A glutamine in one of the target's helices stood out at this binding site, offering a binder both a surface to pack against and a partner for hydrogen bonds. The target was a helix-turn-helix domain-containing protein from Eubacterium, and the binder was a helical minibinder of 94 residues. Every structure and every effect on binding described here was computed, not measured.

Target sequence: MFSDLVRHTQIDTKITQVELAEKLGIAQGHLSRDLKKDDFKESRMREIAEALGCELVIELRPKSTES

Starting binder: SLLRRRILALAEKVAEIFIRVNGITSPEQIAELRKTAILIAKSYAKEAEQAIAQGEPPPSEQEIKEELADNVLENAYILVGGDTEKVRELVLNL

Predicted structure:
Amino acid sequence: MFSDLVRHTQIDTKITQVELAEKLGIAQGHLSRDLKKDDFKESRMREIAEALGCELVIELRPKSTES
Amino acid sequence: SLLRRRILALAEKVAEIFIRVNGITSPEQIAELRKTAILIAKSYAKEAEQAIAQGEPPPSEQEIKEELADNVLENAYILVGGDTEKVRELVLNL
């Protein structure tokens, strides 16, 4: 789920995985494997979002009572 | 090194095949795709050379093909889109 947001953002902004990995201080192959796992801690998600020039927003929405 | 030259040549080949298969004609896009492949190759070669220096065996030809295909094509898709699966198949059969 988060990895799909990352990939979508990268496509929209044309930030390659090479560039993103460089900003994160890791090898490009390492980032590629991490994105495939898609198992990130919140702090890591915020680091990635910042590197993409994005703000990470996490929301809890009350369940609907409309039914 | 010979390993570095081989990794670089194969990464450039992946980019060339991608350009041909997807009919990319923009000089700017072609230049960016080739530059990106070179950067990926340099990063991978550095990791491989460091591992060898620490006593690990060099990567096999198949490992090099798979790593470069996966990484070059993923980045190429971000840059220009296109068909990556056909290119991956062609690269793995080199």
């Amino acid at each position: 789920m988060f990895s799909d947001l990352v990939r979508h953002t990268q496509i929209d902004t044309k930030i390659t995985q090479v560039e993103l990995a460089e900003k994160l201080g890791i090898a490009q192959g390492h980032l590629s494997r991490d994105l495939k796992k898609d198992d990130f801690k919140e702090s890591r998600m915020r680091e990635i979002a910042e590197a993409l020039g994005c703000e990470l927003v996490i929301e809890l929405r009350p369940k609907s009572t409309e039914s | 090194s010979l390993l570095r030259r081989r990794i670089l040549a194969l990464a450039e080949k992946v980019a060339e095949i991608f350009i041909r298969v997807n009919g990319i004609t923009s000089p700017e896009q072609i230049a960016e795709l080739r530059k990106t492949a070179i950067l990926i190759a340099k990063s991978y070669a550095k990791e491989a050379e460091q591992a060898i220096a620490q006593g690990e065996p060099p990567p096999s030809e198949q490992e090099i093909k798979e790593e470069l295909a996966d990484n070059v094509l993923e980045n190429a898709y971000i840059l220009v889109g296109g068909d990556t699966e056909k290119v991956r198949e062609l690269v793995l059969n080199l």

That glutamine, target Gln28, began with a hydrogen bond to binder Asn71. Further along binder helix 3, Glu74 hydrogen-bonded to target Gln17 and Ser32, and Asn75 to the backbone of target Gln17 and Val18. Binder Tyr77, Ile78 and Leu79 covered a patch around target Ile11 and Thr16. From binder helix 2, Leu39 and Ile40 rested on target Val18. Each trial was compared with the baseline, meaning the best design up to that point.

## Trial 1: P27E+I40M

P27E+I40M was predicted to strengthen binding, and the pair entered the baseline. Binder position 27, in helix 2, had no lasting contact with the target as either proline or glutamate, while Met40 lay on target Val18 as isoleucine had. The changes appeared nearby: among other shifts, binder Thr36 settled against target Thr16, and binder Glu74 traded a hydrogen bond with target Gln17 for one with Gln28. The flexible methionine may have let the helices adjust, but neither mutation could be credited separately.

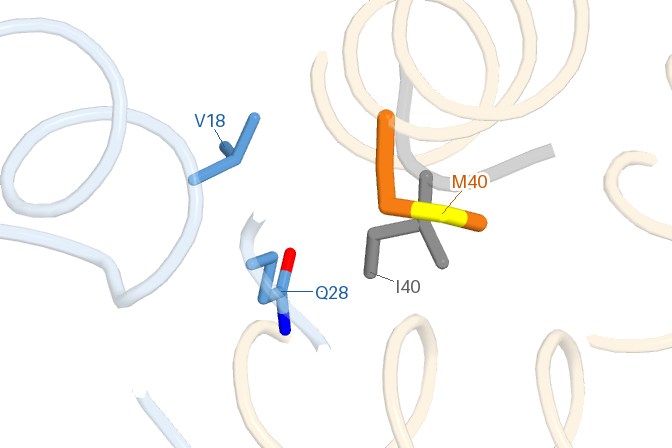
I40M beside target Val18 and Gln28, with the old side chain in gray, the new one in orange and target residues in blue. Each close-up shows one of several predicted models, with close polar atoms joined by dashes; the text counts only contacts that most of the models share.

## Trial 2: N75L+Y77L

Together, N75L+Y77L were predicted to weaken binding greatly. Binder Asn75 had hydrogen-bonded to target Gln28 and to the backbone of Gln17 and Val18, and binder Tyr77 had leaned on target Ile11. The variant could not be placed reliably on the target. A leucine side chain forms no hydrogen bonds, which made position 75 a plausible cause, although the tyrosine ring was lost at the same time.

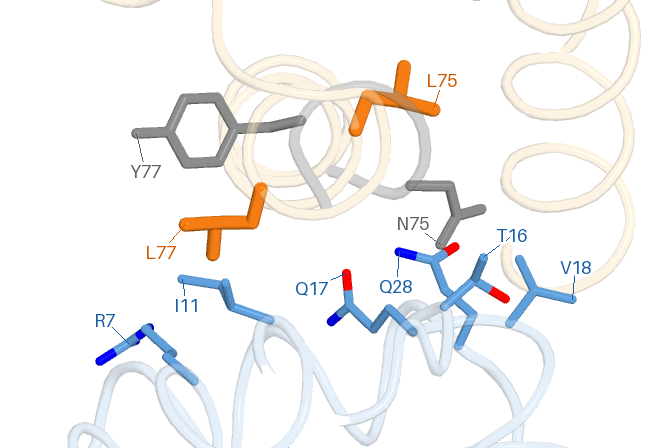
N75L+Y77L with target Arg7, Ile11, Thr16, Gln17, Val18 and Gln28.

## Trial 3: N71L

N71L sharply weakened predicted binding. Binder Asn71 had packed against target Gln28 and shared a backbone hydrogen bond with it. With leucine, which is similar in size but nonpolar, the model found no convincing arrangement of the complex, leaving no new contacts to explain the loss.

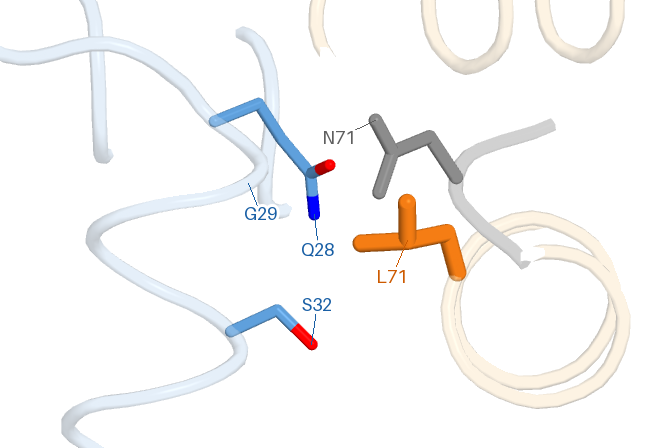
N71L near target Gln28, Gly29 and Ser32.

## Trial 4: L39R

L39R strengthened predicted binding and was carried forward. Binder Leu39 had touched only Val18 on the target. Arginine kept that contact, added packing on target Glu19 and formed a salt bridge with target Glu22. It appeared well matched to a place where a hydrophobic residue adjoins two acids, since it offers an aliphatic stem and a positively charged tip.

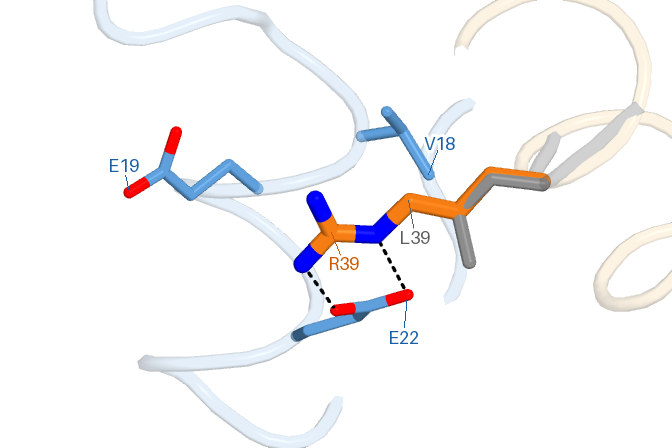
L39R facing target Val18, Glu19 and Glu22.

## Trial 5: E74S+I78L

The prediction for E74S+I78L was much weaker binding. Binder Glu74 had hydrogen-bonded to target Gln28 and Ser32, while binder Ile78 had nestled among target Gln10, Ile11, Lys14, Thr16 and Gln17. No dependable binding geometry emerged for the variant. Serine lacks the reach and charge of glutamate, and leucine branches differently from isoleucine, so either mutation could have been responsible.

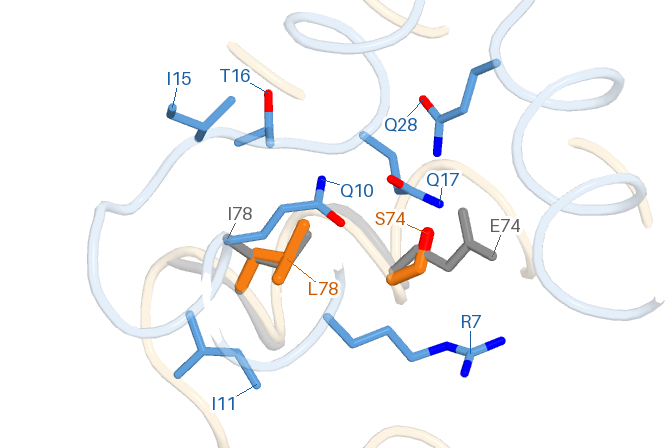
E74S+I78L laid onto the baseline's pose, with target residues including Gln10, Ile11, Thr16, Gln17 and Gln28.

## Trial 6: N71L

Tried on the baseline that now held Arg39, N71L was predicted to weaken binding. Binder Leu71 preserved both the packing and the backbone hydrogen bond with target Gln28, but the salt bridge between binder Glu67 and target Arg33 disappeared. The cost may therefore have arisen one helical turn away from the mutation.

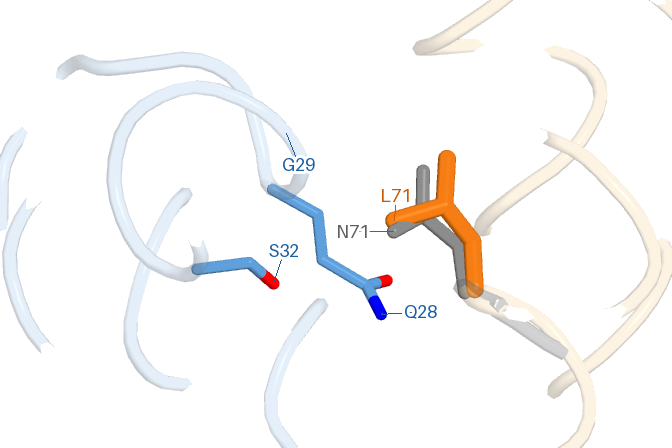
N71L alongside target Gln28, Gly29 and Ser32.

## Trial 7: Y77M+L79H

With Y77M+L79H, computed binding weakened severely. Binder Tyr77 had covered target Ile11 and binder Leu79 had lain against target Thr16, but the variant's position on the target was uncertain. Removing an aromatic face and introducing a polar imidazole could each have spoiled this packing, and the trial did not separate them.

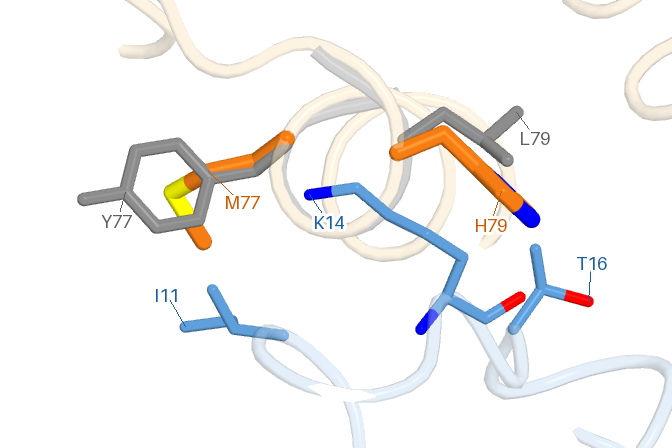
Y77M+L79H superimposed on the baseline's pose, with target Ile11, Lys14 and Thr16.

## Trial 8: N71F+R88M

N71F+R88M was expected to weaken binding by a wide margin. Binder Asn71 had sat directly on target Gln28, whereas binder Arg88, in helix 4, had made no consistent contact with the target. The variant yielded no trustworthy complex. A bulky ring within the interface was the likelier cause, though an effect of R88M on the binder's own fold could not be excluded.

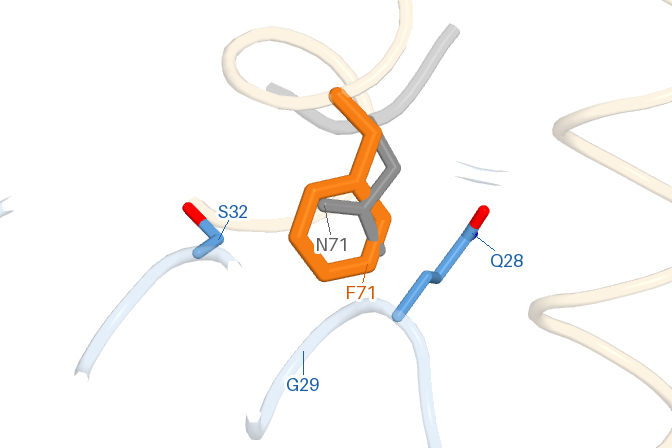
N71F next to target Gln28, Gly29 and Ser32.

## Trial 9: R39Y

Predicted binding became far weaker with R39Y. Binder Arg39 had spanned target Val18, Glu19 and Glu22, and the tyrosine variant had no well-defined placement. Losing the salt bridge was probably only part of the reason, because the uncharged leucine had supported an interface earlier. The rigid ring may also have fitted poorly here.

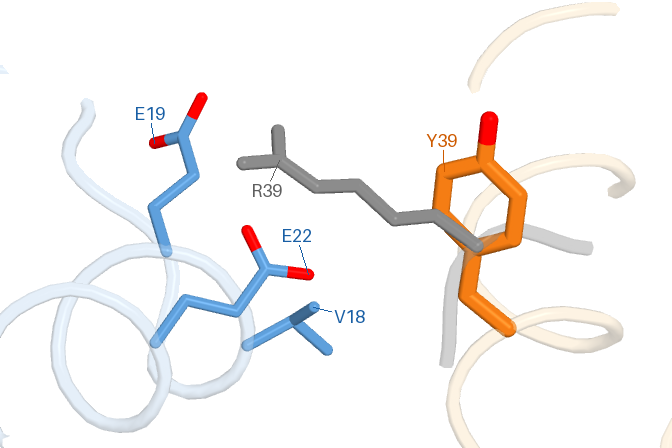
R39Y with target Val18, Glu19 and Glu22.

## Trial 10: R39E

The charge reversal R39E was predicted to weaken binding. Binder Glu39 only grazed target Val18, without arginine's packing on target Glu19 or its salt bridge to Glu22. Repulsion from those two acids was a reasonable explanation, consistent with the predicted gain when a positive charge was introduced at this position.

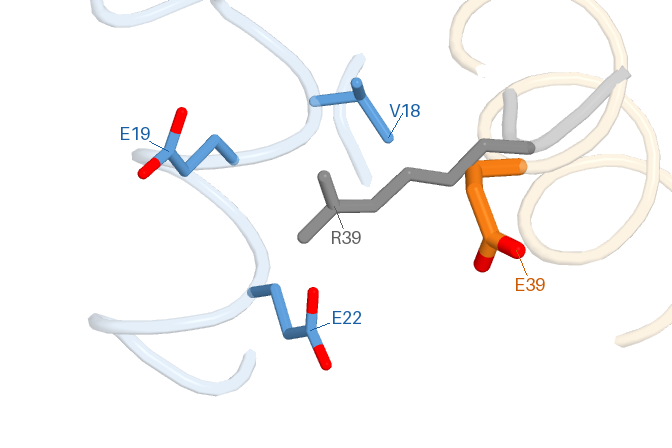
R39E opposite target Val18, Glu19 and Glu22.

## Trial 11: E67S

Modelled binding weakened with E67S. Binder Glu67, in helix 3, had formed a salt bridge with target Arg33, and the short, neutral serine made no persistent contact. As a single mutation, this supported the idea that the ion pair contributed, and that its loss had mattered in trial 6.

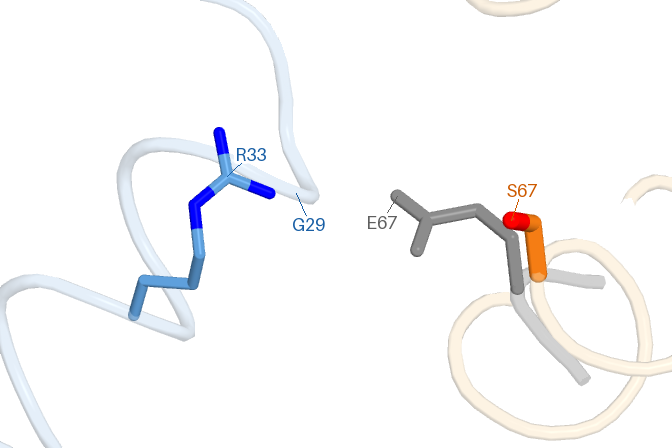
E67S near target Gly29 and Arg33.

## Trial 12: I78S

I78S was predicted to weaken binding drastically. Binder Ile78 had filled the space bordered by target Gln10, Ile11, Lys14, Thr16 and Gln17, where a helix runs into a loop. With serine, the model could not settle on a bound position. A small polar side chain presumably left too much of this surface uncovered, suggesting that isoleucine served as a hydrophobic anchor.

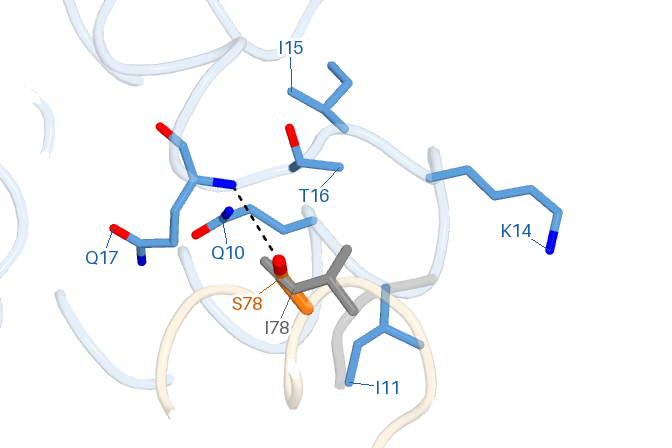
I78S among target Gln10, Ile11, Lys14, Ile15, Thr16 and Gln17.

## Trial 13: E74K

E74K left predicted binding much weaker. Binder Lys74 still hydrogen-bonded to target Ser32, but lacked glutamate's hydrogen bond to target Gln28 and its packing on Gln17. Added packing between binder Arg39 and target Glu22 did not compensate. Lysine replaced a negatively charged hydrogen-bond acceptor with a positive donor, which probably suited this polar part of the target poorly.

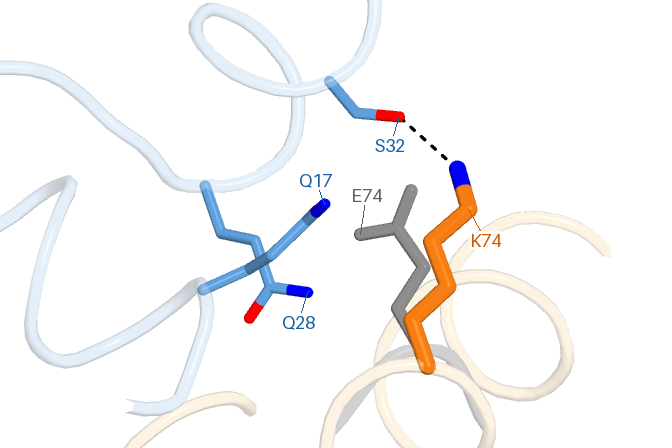
E74K beside target Gln17, Gln28 and Ser32.

## Trial 14: L79F

For L79F, the computed result was a large weakening of binding. Binder Leu79 had rested on Thr16 in the target's loop, and no reliable complex was obtained with phenylalanine. Both side chains are hydrophobic, so size or shape was the likely difficulty, with the broad ring perhaps lacking room.

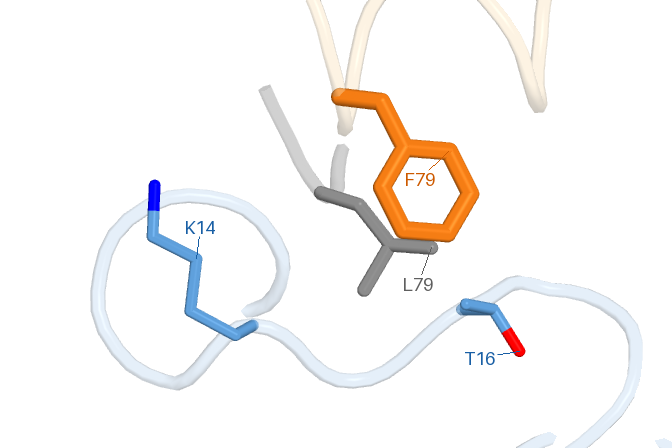
L79F near target Lys14 and Thr16.

## Trial 15: M40A

M40A was predicted to strengthen binding and joined the baseline. Binder Met40 had packed against target Val18, whereas alanine only brushed Val18 and Gln28. Further along helix 2, binder Ser43 gained a hydrogen bond to the backbone of target Gln28, and binder Glu47 a salt bridge with target Arg33, although binder Tyr77 lost contact with target Ile11. The smaller side chain may have allowed the helix to sit where its other residues could engage the target.

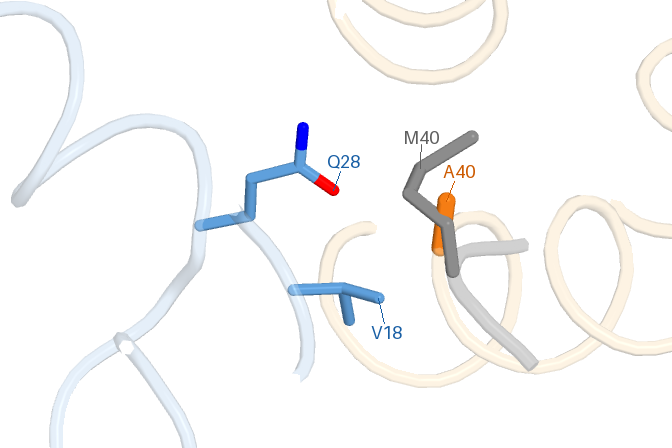
M40A with target Val18 and Gln28.

## Trial 16: N71L

On the baseline carrying Ala40, N71L strengthened predicted binding and was kept. Binder Leu71 retained the packing and backbone hydrogen bond with target Gln28 and extended onto Gly29. Binder Glu74 exchanged its hydrogen bonds to target Gln17, Gln28 and Ser32 for a salt bridge with target Arg7, and binder Tyr77 came to lie on target Arg7 and Ile11.

The same mutation had weakened predicted binding in trials 3 and 6, and only M40A distinguished this variant from that of trial 6. Removing methionine may have made room for leucine to settle around target Gln28, this time without costing binder Glu67 its salt bridge.

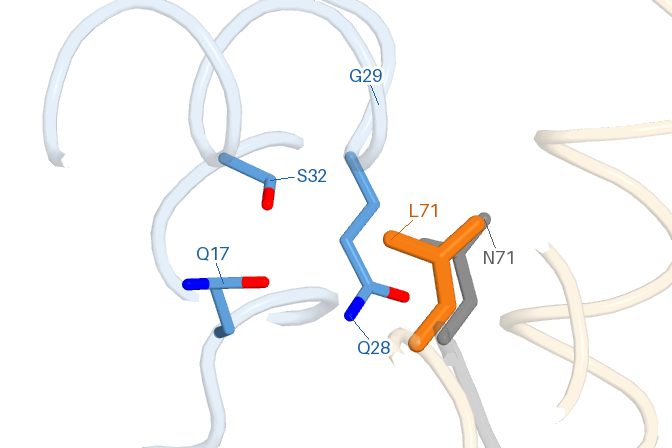
N71L with target Gln17, Gln28, Gly29 and Ser32.

## Trial 17: R39L+L71F

R39L+L71F was predicted to weaken binding substantially. Binder Leu39 stayed on target Val18 but could not form the salt bridge to Glu22, while binder Phe71 kept leucine's contacts with target Gln28 and Gly29. In helix 2, binder Thr36, Ser43 and Glu47 lost their respective links to target Thr16, Gln28 and Arg33. New hydrogen bonds from binder Glu47 and Glu74 did not offset this, and the trial alone could not divide the loss between the mutations.

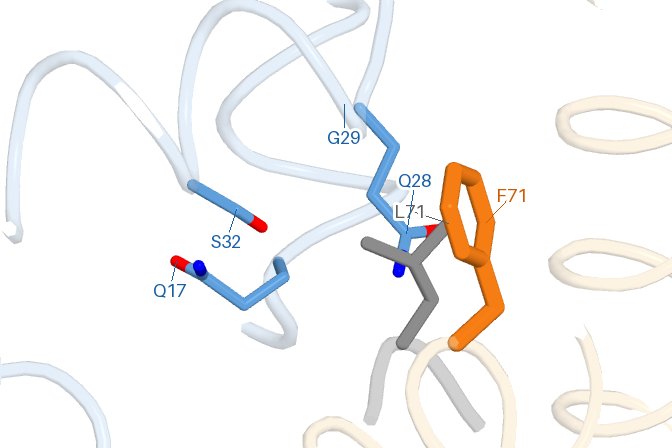
L71F beside target Gln17, Gln28, Gly29 and Ser32.

## Trial 18: S43Y

Weaker binding was predicted for S43Y. Binder Ser43 had hydrogen-bonded to the backbone of target Gln28. Tyrosine instead reached target Val18 and Glu22, packing on both and hydrogen-bonding to the latter. Binder Glu74 recovered hydrogen bonds to target Gln28 and Ser32 but lost its salt bridge to Arg7, and binder Glu47 and Glu67 both lost theirs to target Arg33. The large ring seemed to gain its own contacts by shifting the interface away from more valuable ones.

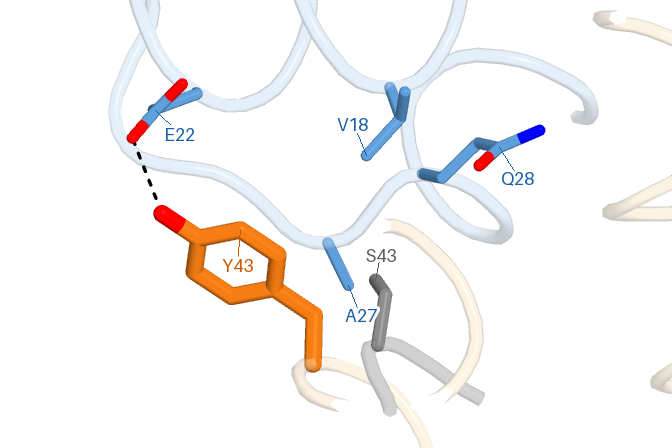
S43Y among target Val18, Glu22, Ala27 and Gln28.

## Trial 19: L71F

By itself, L71F greatly weakened predicted binding. Binder Phe71 again held on to target Gln28 and Gly29, and binder Thr36, Ser43 and Glu47 lost the same contacts as in trial 17, even with Arg39 present. Phenylalanine was thus sufficient for a large predicted loss, probably because its extra bulk displaced helix 2.

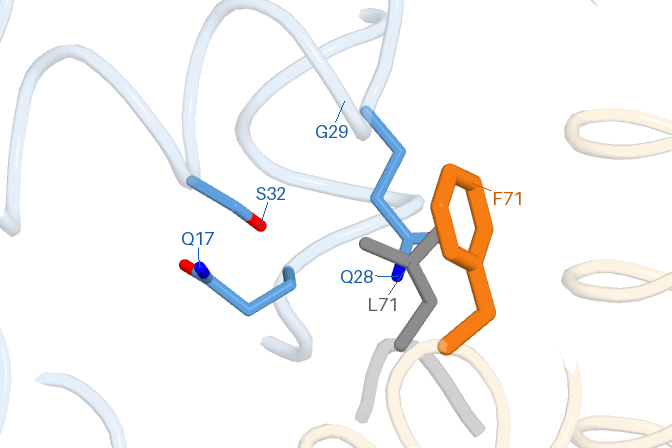
L71F against target Gln17, Gln28, Gly29 and Ser32.

## The resulting design

The best design overall came from trial 16. It differed from the start by P27E+L39R+I40A+N71L and was predicted to bind far more strongly, through a confidently modelled interface. P27E was never tested alone, so its contribution remained unknown.

Final binder: SLLRRRILALAEKVAEIFIRVNGITSEEQIAELRKTAIRAAKSYAKEAEQAIAQGEPPPSEQEIKEELADLVLENAYILVGGDTEKVRELVLNL

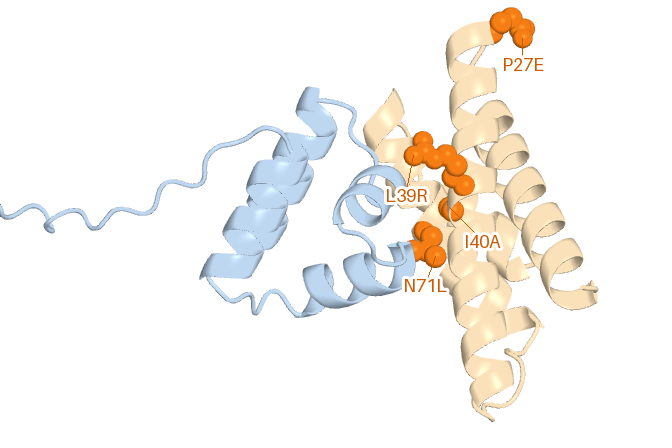
The whole final complex, with the target in pale blue, the binder in pale orange and the side chains that differ from the start as orange spheres.

## What the predictions favored

On binder helix 3, the predictions favored a hydrophobic Ile78 against the target's Gln10 to Thr16 stretch, and aliphatic Leu79 on target Thr16. Binder Asn75 supplied hydrogen bonds to the target backbone and Tyr77 covered target Ile11, though these two binder residues were mutated only in pairs. Leucine was preferred at binder position 71, over target Gln28 and Gly29, but only once position 40 was alanine. On helix 2, small side chains were favored at positions 40 and 43, with serine at the latter bonding to the backbone of target Gln28.

Around this center, the predictions favored complementary charges: binder Arg39 for target Glu22, binder Glu47 and Glu67 for target Arg33, and binder Glu74 for target Arg7. They disfavored aromatic rings at binder positions 39, 43, 71 and 79, charge reversal at 39 or 74, and shortening to serine at 67 or 78.